# Editing a nanobody against a Bacillota acylphosphatase

Target, acylphosphatase from Bacillota: MKPIEALKSARNTYICHQVNRVRLPDFEENRFVRRHITFHGRVQKVGFRIELAQMAERLELTGWVKNAENGEVIAEVQGFESRIRFLLKFMNSLKRIKIRKMDNKPHSIREDETTFKIL

Starting nanobody binder, numbered sequentially along the chain: EVQLVESGGGVVQPGGSLRLSCAASGFTIDDNKMYWYRQAAGIERELIATIKDDGTPKYVDSVKGRFTISRDNSENTMYLQMNSLRAEDTGLYYCARYGKGGTRAMYWGQGTLVTVSS

Computed backbone of the complex, before any changes:
Amino acid sequence: MKPIEALKSARNTYICHQVNRVRLPDFEENRFVRRHITFHGRVQKVGFRIELAQMAERLELTGWVKNAENGEVIAEVQGFESRIRFLLKFMNSLKRIKIRKMDNKPHSIREDETTFKIL
Amino acid sequence: EVQLVESGGGVVQPGGSLRLSCAASGFTIDDNKMYWYRQAAGIERELIATIKDDGTPKYVDSVKGRFTISRDNSENTMYLQMNSLRAEDTGLYYCARYGKGGTRAMYWGQGTLVTVSS
Repeated sequence: MKPIEALKSARNTYICHQVNRVRLPDFEENRFVRRHITFHGRVQKVGFRIELAQMAERLELTGWVKNAENGEVIAEVQGFESRIRFLLKFMNSLKRIKIRKMDNKPHSIREDETTFKIL
Repeated sequence: EVQLVESGGGVVQPGGSLRLSCAASGFTIDDNKMYWYRQAAGIERELIATIKDDGTPKYVDSVKGRFTISRDNSENTMYLQMNSLRAEDTGLYYCARYGKGGTRAMYWGQGTLVTVSS
């Protein structure tokens, strides 16, 4: 394993451990939605995708997250609207990550989706 | 395999009534929380009513007093009785079950169309 990959692996393990310690509220079951979200700011190379995916896992959301070529991060996230709202608030609360702007657009539901993936 | 099949949709005048059915297979409805959702002109599905495994119903405010969720465990079928229908009740009605056995998928039927028009 290259030294840089070892550092990323340690960072990712730390991020997952910290996410798993977050206390989740009881969520209202409400609208079932899918959102296409573009994150602008200091969002690449800071463990963004790992943190988002780990929290999405805890929130039982489905979808995916990926880096875009222009330095943005793009996600599609599906589930109860209350849980998606918590995810976005959580990502905005992180000091290590600087989200300057989120573009959040409705998207059609994917009925057979069962996982959340890092692309 | 989990399957949900809705029926009972149709065209009805304002003030009319319809009864929707949701026949379930691959699981037992009285072991699961069950949902009715409605998709109107948009792409998002709005919650209408739930019934918990213990039989406790819950409704959104816009349908309280007009809609009744129920089930028949011997037929493994859930129902939505819709009375005093309004134009804004028009939409595609889905029954649903949220994942069981470690899945987080929402399992949907194909939907049944309700049109309320004069």

All structures and binding effects described here are computed predictions, not measurements.

1. What do p.Tyr35Asn in CDR1 and p.Arg104Lys in CDR3 do to the starting binder, the first baseline? Result: Predicted binding is reduced, and neither edit is kept. Tyr35 hydrogen-bonds to target Glu29 and rests against Glu29 and Phe80, whereas Asn35 makes no lasting contact, and binder Tyr37 loses its hold too. Lys104 preserves the salt bridge to target Glu57 but gives up Leu61 and Thr62. Either edit could be responsible.

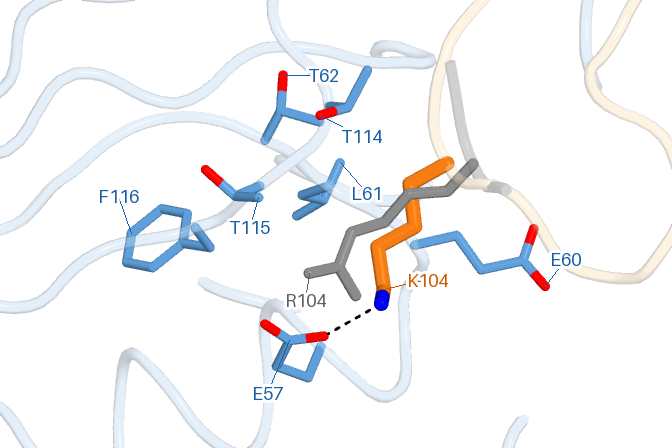
The p.Arg104Lys edit, with the old side chain gray, the new one orange, and target residues including Glu57, Glu60, Leu61 and Thr62 blue. Only one of the repeated predictions is pictured each time, with dashes for its possible hydrogen bonds; the text follows the consensus of the predictions, so the two can differ.

2. How does p.Ala105Thr in CDR3 fare? Result: Predicted binding is essentially unchanged, so Ala105 stays. Alanine only grazes target Glu113 and Thr114, while threonine hydrogen-bonds to the Glu113 backbone. The new bond may merely replace one with water.

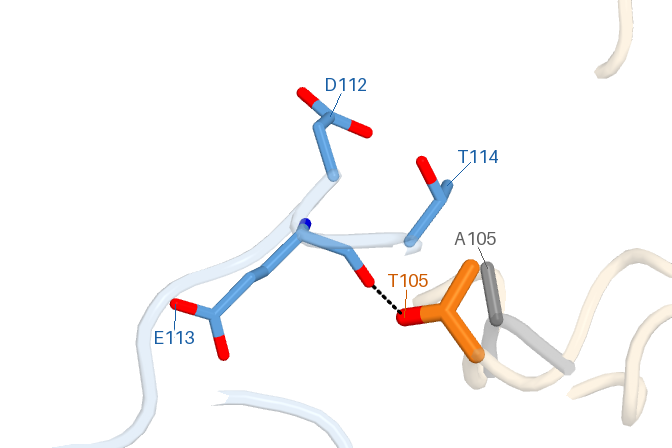
The p.Ala105Thr edit beside target Asp112, Glu113 and Thr114.

3. What follows from pairing p.Tyr98Met with p.Arg104Glu in CDR3? Result: By the model, this mutant is about as likely to bind as the baseline, which stands. Met98 keeps contact with target Phe80 but lacks tyrosine's hydrogen bond to Glu60. Glu104 gives up arginine's packing and its salt bridge to target Glu57, and just brushes Thr114. Either the lost contacts matter little or the edits offset each other.

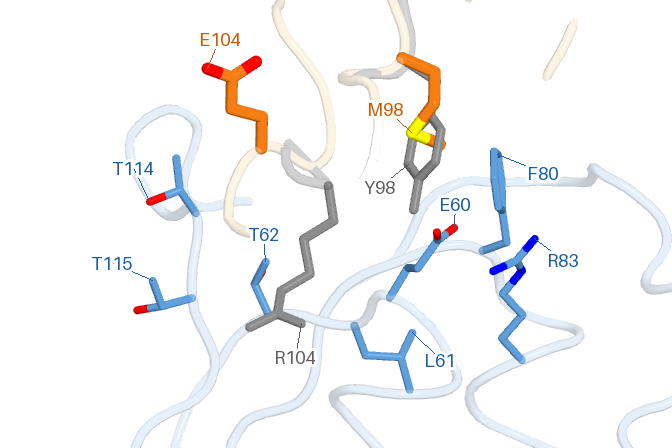
The p.Tyr98Met and p.Arg104Glu edits with target Glu60, Phe80 and Thr114.

4. Does p.Asn32Asp in CDR1 change the prediction? Result: Expected affinity stays about level, and the edit is dropped. Neither side chain engages the target steadily, which probably explains why the added negative charge makes little difference.

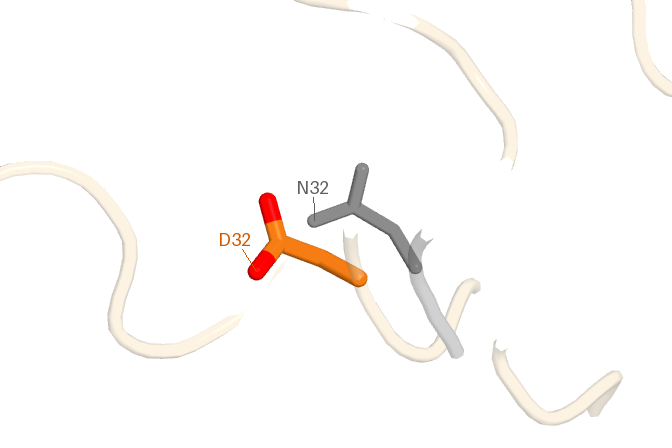
The p.Asn32Asp edit, with no target residue near enough to show.

5. What is the effect of p.Met106Arg in CDR3? Result: The modelled interface deteriorates sharply, so Met106 is retained. Methionine lies against target Phe32 and Phe80, while the arginine mutant cannot be placed reliably on the target. A charged group is probably costly to bury in this hydrophobic patch.

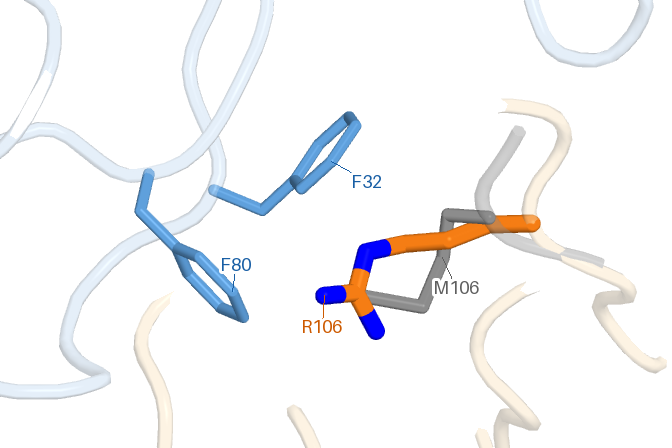
The p.Met106Arg edit beside target Phe32 and Phe80.

6. How does p.Tyr35His compare with the baseline? Result: It is expected to hurt binding and is set aside. His35 does not sustain tyrosine's contacts with target Glu29 and Phe80, and binder Tyr37 comes away from target Arg31 and Phe32. Although aromatic, histidine may be too small and polar for this site.

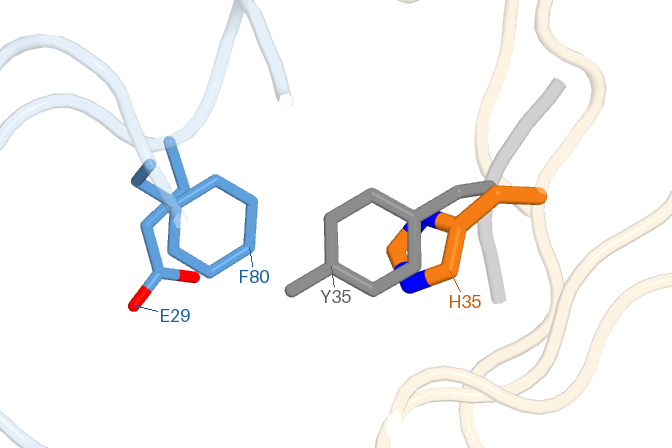
The p.Tyr35His edit beside target Glu29 and Phe80.

7. What happens with p.Tyr98Phe? Result: Predicted binding is improved, and this mutant becomes the baseline. Phe98 still meets target Phe80 and now leans on Glu60 instead of hydrogen-bonding to it. Elsewhere, binder Tyr37 loses contact with target Arg31, and binder Arg104 with target Thr62. The contacts alone do not explain the gain, but burying the hydroxyl may cost more than its bond repays.

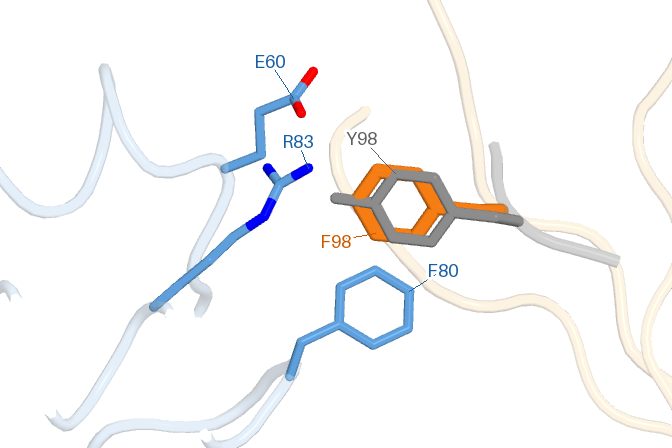
The p.Tyr98Phe edit with target Glu60, Phe80 and Arg83.

8. What does p.Arg104Pro do? Result: The modelled interface is about as good as before, and the baseline keeps Arg104. In this baseline, arginine hydrogen-bonds to the backbone of target Glu57 and touches Glu60. Proline keeps only the Glu60 contact, and binder Lys33 stops packing against target Glu29. Arginine's charge and reach appear dispensable.

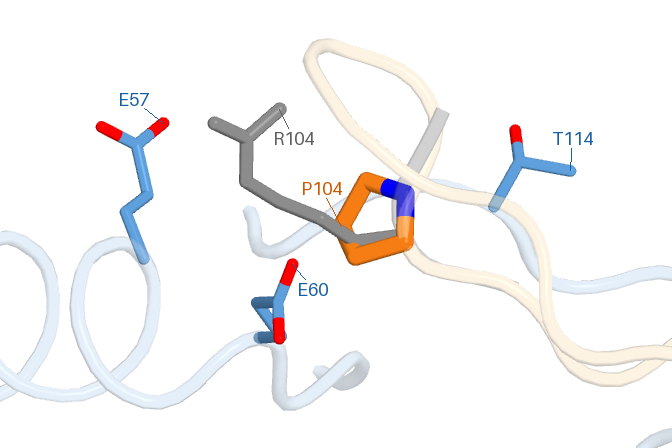
The p.Arg104Pro edit with target Glu57, Glu60 and Thr114.

9. How does the binder respond to p.Tyr35Phe? Result: Predicted affinity holds about steady, and the edit is not adopted. Phe35 loses the hydrogen bond to target Glu29 but still sits against Glu29 and Phe80, while binder Tyr37 regains target Arg31. This suggests that the ring matters more than its hydroxyl.

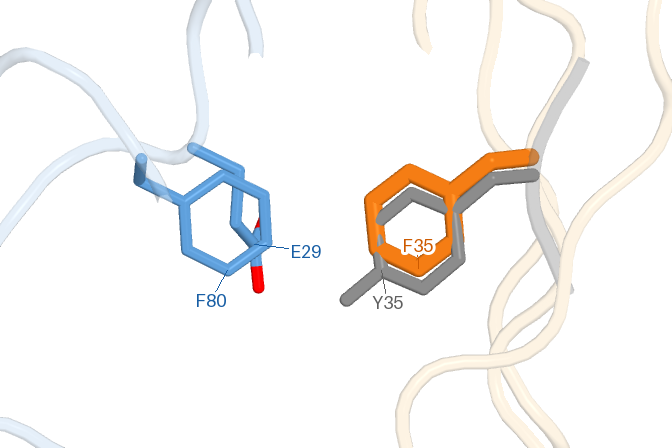
The p.Tyr35Phe edit beside target Glu29 and Phe80.

10. What comes of p.Ala105Arg? Result: It is expected neither to help nor to hurt appreciably, so Ala105 remains. Alanine rests on target Thr114, and arginine adds contact with Asp112 and a hydrogen bond to the Glu111 backbone. Binder Tyr37 also reaches target Arg31, and binder Arg104 bonds to the backbone of target Leu61. The cost of ordering and desolvating arginine may cancel these additions.

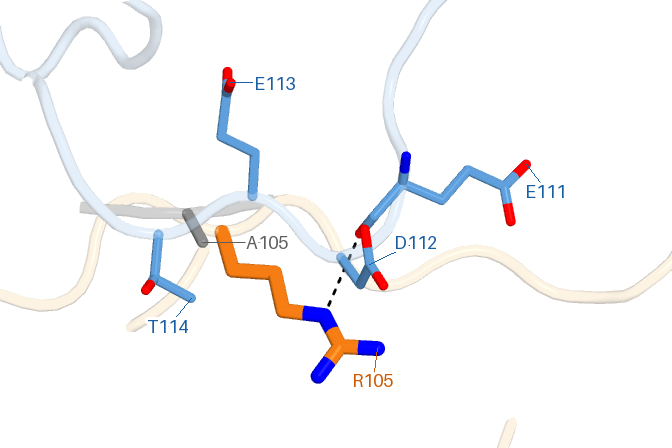
The p.Ala105Arg edit with target Glu111, Asp112, Glu113 and Thr114.

11. How does p.Tyr35Gly fare? Result: By the model, this mutant is far less likely to bind, and it is discarded. Glycine has no side chain to take over tyrosine's contacts with target Glu29 and Phe80, and no dependable bound arrangement emerges. Removing the ring plausibly leaves a gap in the interface.

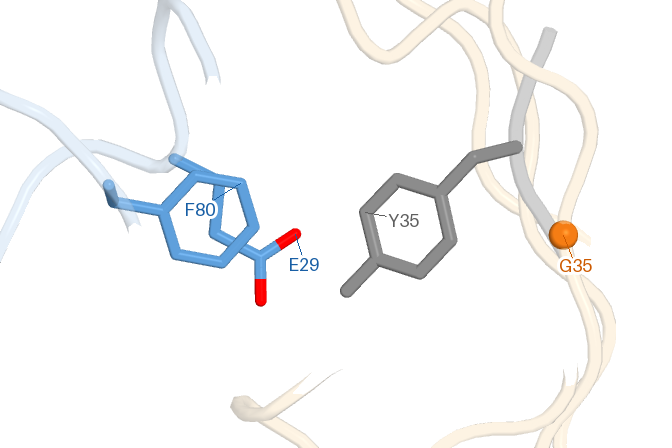
The p.Tyr35Gly edit beside target Glu29 and Phe80.

12. What do p.Gly102Pro and p.Arg104Pro do together in CDR3? Result: The modelled interface improves, and both edits join Phe98 in the baseline. Neither Gly102 nor Pro102 contacts the target consistently. Pro104 stays against target Glu60 but loses arginine's bond to the Glu57 backbone. Because p.Arg104Pro alone is neutral in mutant 8, the gain points to Pro102, alone or in concert with Pro104. Proline restricts backbone motion and may hold the loop nearer its bound shape.

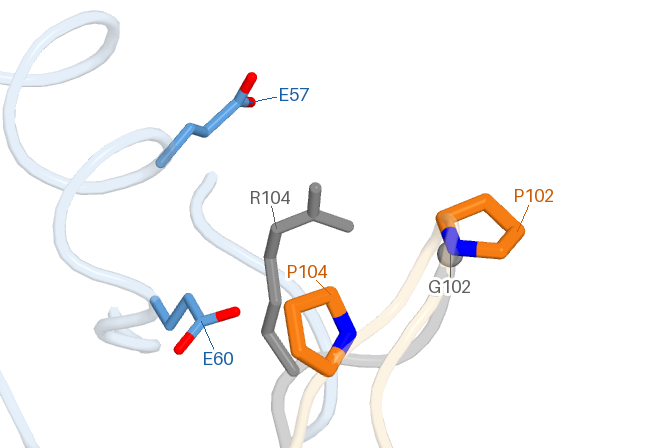
The p.Gly102Pro and p.Arg104Pro edits with target Glu57 and Glu60.

13. What is the effect of p.Thr103Asn with p.Pro104Arg in CDR3? Result: Predicted binding is effectively unchanged, and neither edit is carried forward. Asn103 loses threonine's faint contact with target Thr114, while Arg104 meets target Glu60 as proline does. This fits the idea that Pro102 is the more important proline.

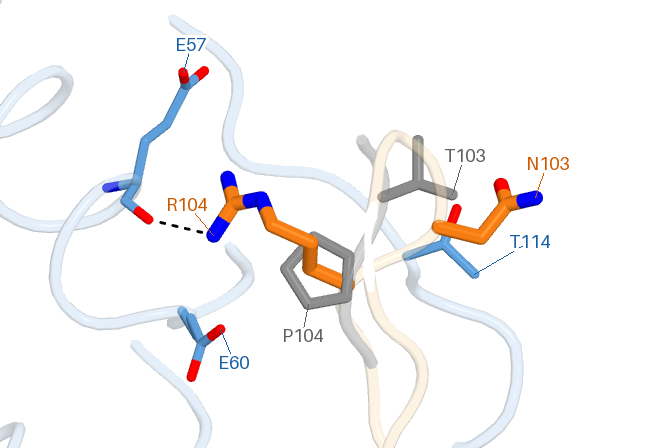
The p.Thr103Asn and p.Pro104Arg edits with target Glu57, Glu60 and Thr114.

14. How does p.Met106Leu compare with the baseline? Result: The edit is expected to reduce affinity, so Met106 stays. Both side chains contact target Phe32 and Phe80, so a change of partners is not the explanation. Flexible, unbranched methionine may fit the rings more closely than branched leucine.

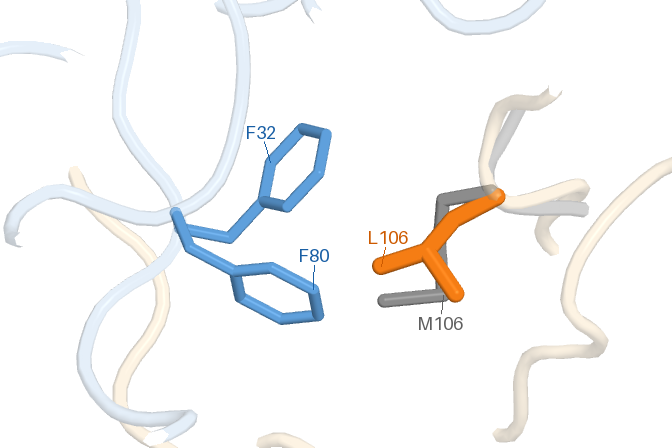
The p.Met106Leu edit beside target Phe32 and Phe80.

15. What does p.Thr103Asn do alone? Result: The model finds binding about equally likely, and Thr103 is kept. Threonine skims target Thr114, and asparagine skims Thr114 and Thr115. The position seems too peripheral for this exchange to matter.

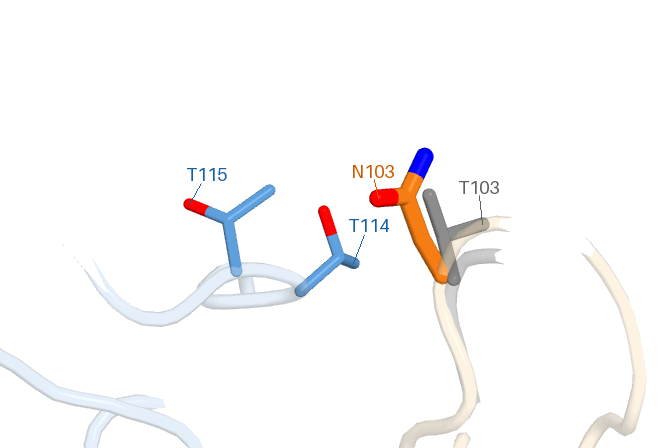
The p.Thr103Asn edit beside target Thr114 and Thr115.

16. What happens with p.Tyr35Ser? Result: Predicted binding is greatly reduced, and the baseline stands. Ser35 holds neither Glu29 nor Phe80 of the target. Binder Tyr37 leaves target Phe32 and shifts its hydrogen bond from the backbone of Asn30 to that of Glu29. Binder Glu46 stops packing against target Arg31, although binder Leu47 gains a backbone bond to target Asn30. The ring apparently supports neighbouring contacts as well as its own.

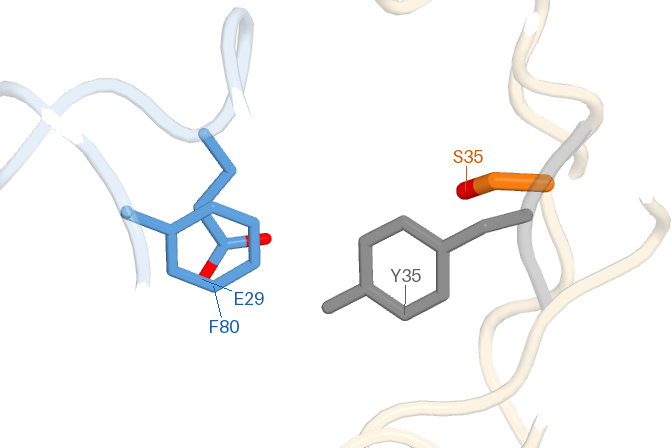
The p.Tyr35Ser edit beside target Glu29 and Phe80.

17. How does p.Tyr35Phe fare now that the baseline carries both prolines? Result: Expected affinity is again about the same, and Tyr35 remains. As in mutant 9, the hydrogen bond to target Glu29 goes, the ring stays against Glu29 and Phe80, and binder Tyr37 picks up target Arg31. The hydroxyl still looks optional.

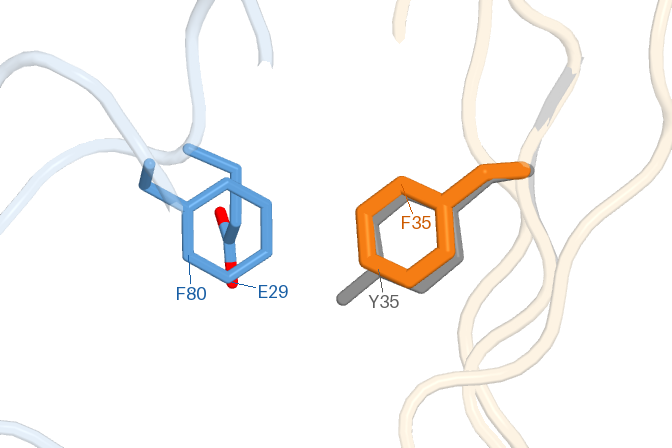
The p.Tyr35Phe edit with target Glu29 and Phe80.

18. What follows from p.Pro104Tyr? Result: The modelled interface deteriorates, so Pro104 is retained. Both residues contact target Glu60, but in the mutant binder Arg45 no longer packs against target Glu111. Since arginine is tolerated at position 104, losing proline is unlikely to be the whole cause. The broad, rigid ring may instead disturb how the binder sits.

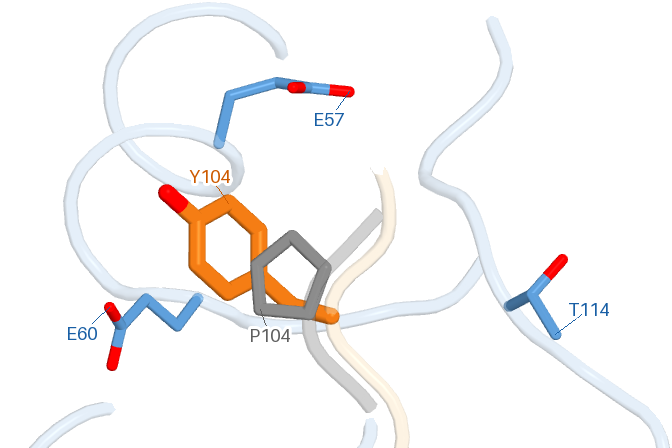
The p.Pro104Tyr edit with target Glu57, Glu60 and Thr114.

The best design overall carries p.Tyr98Phe, p.Gly102Pro and p.Arg104Pro. Its predicted binding is greatly improved over the start, and its interface is modelled with confidence.

Final binder: EVQLVESGGGVVQPGGSLRLSCAASGFTIDDNKMYWYRQAAGIERELIATIKDDGTPKYVDSVKGRFTISRDNSENTMYLQMNSLRAEDTGLYYCARFGKGPTPAMYWGQGTLVTVSS

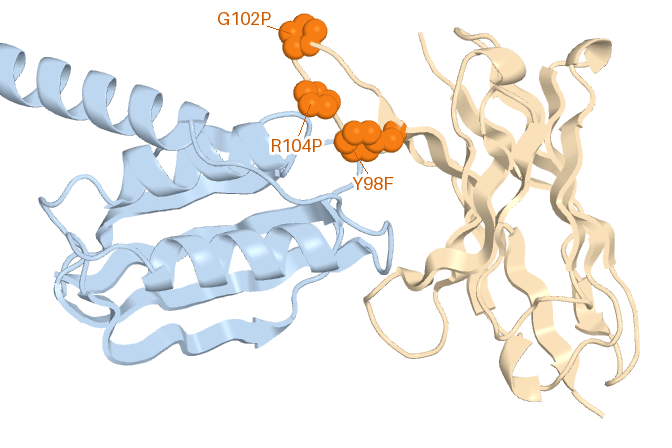
The whole final complex, with the target pale blue, the binder pale orange and the side chains that differ from the start as orange spheres.

The predictions favor a binder that covers target Phe32 and Phe80 with well-fitted hydrophobic side chains. Binder position 35 calls for tyrosine or phenylalanine, position 106 does best with methionine among the residues tried, and position 98 prefers phenylalanine to tyrosine. Binder Tyr37 and Trp108 complete the cover on target Phe32.

Around this patch, salt bridges join binder Lys33 to target Glu29, binder Glu44 to target Arg31 and Arg35, binder Glu46 to target Arg31, and binder Arg45 to target Glu111. These binder residues, like Tyr37 and Trp108, are never edited, so their value is inferred from the modelled contacts alone.

In CDR3, the predictions favor proline at 102, probably for its stiffness, with proline or arginine at 104. Extra polar contacts from position 105 bring no clear predicted gain. The choices to avoid are histidine or small side chains at 35, arginine or leucine at 106, and tyrosine at 104.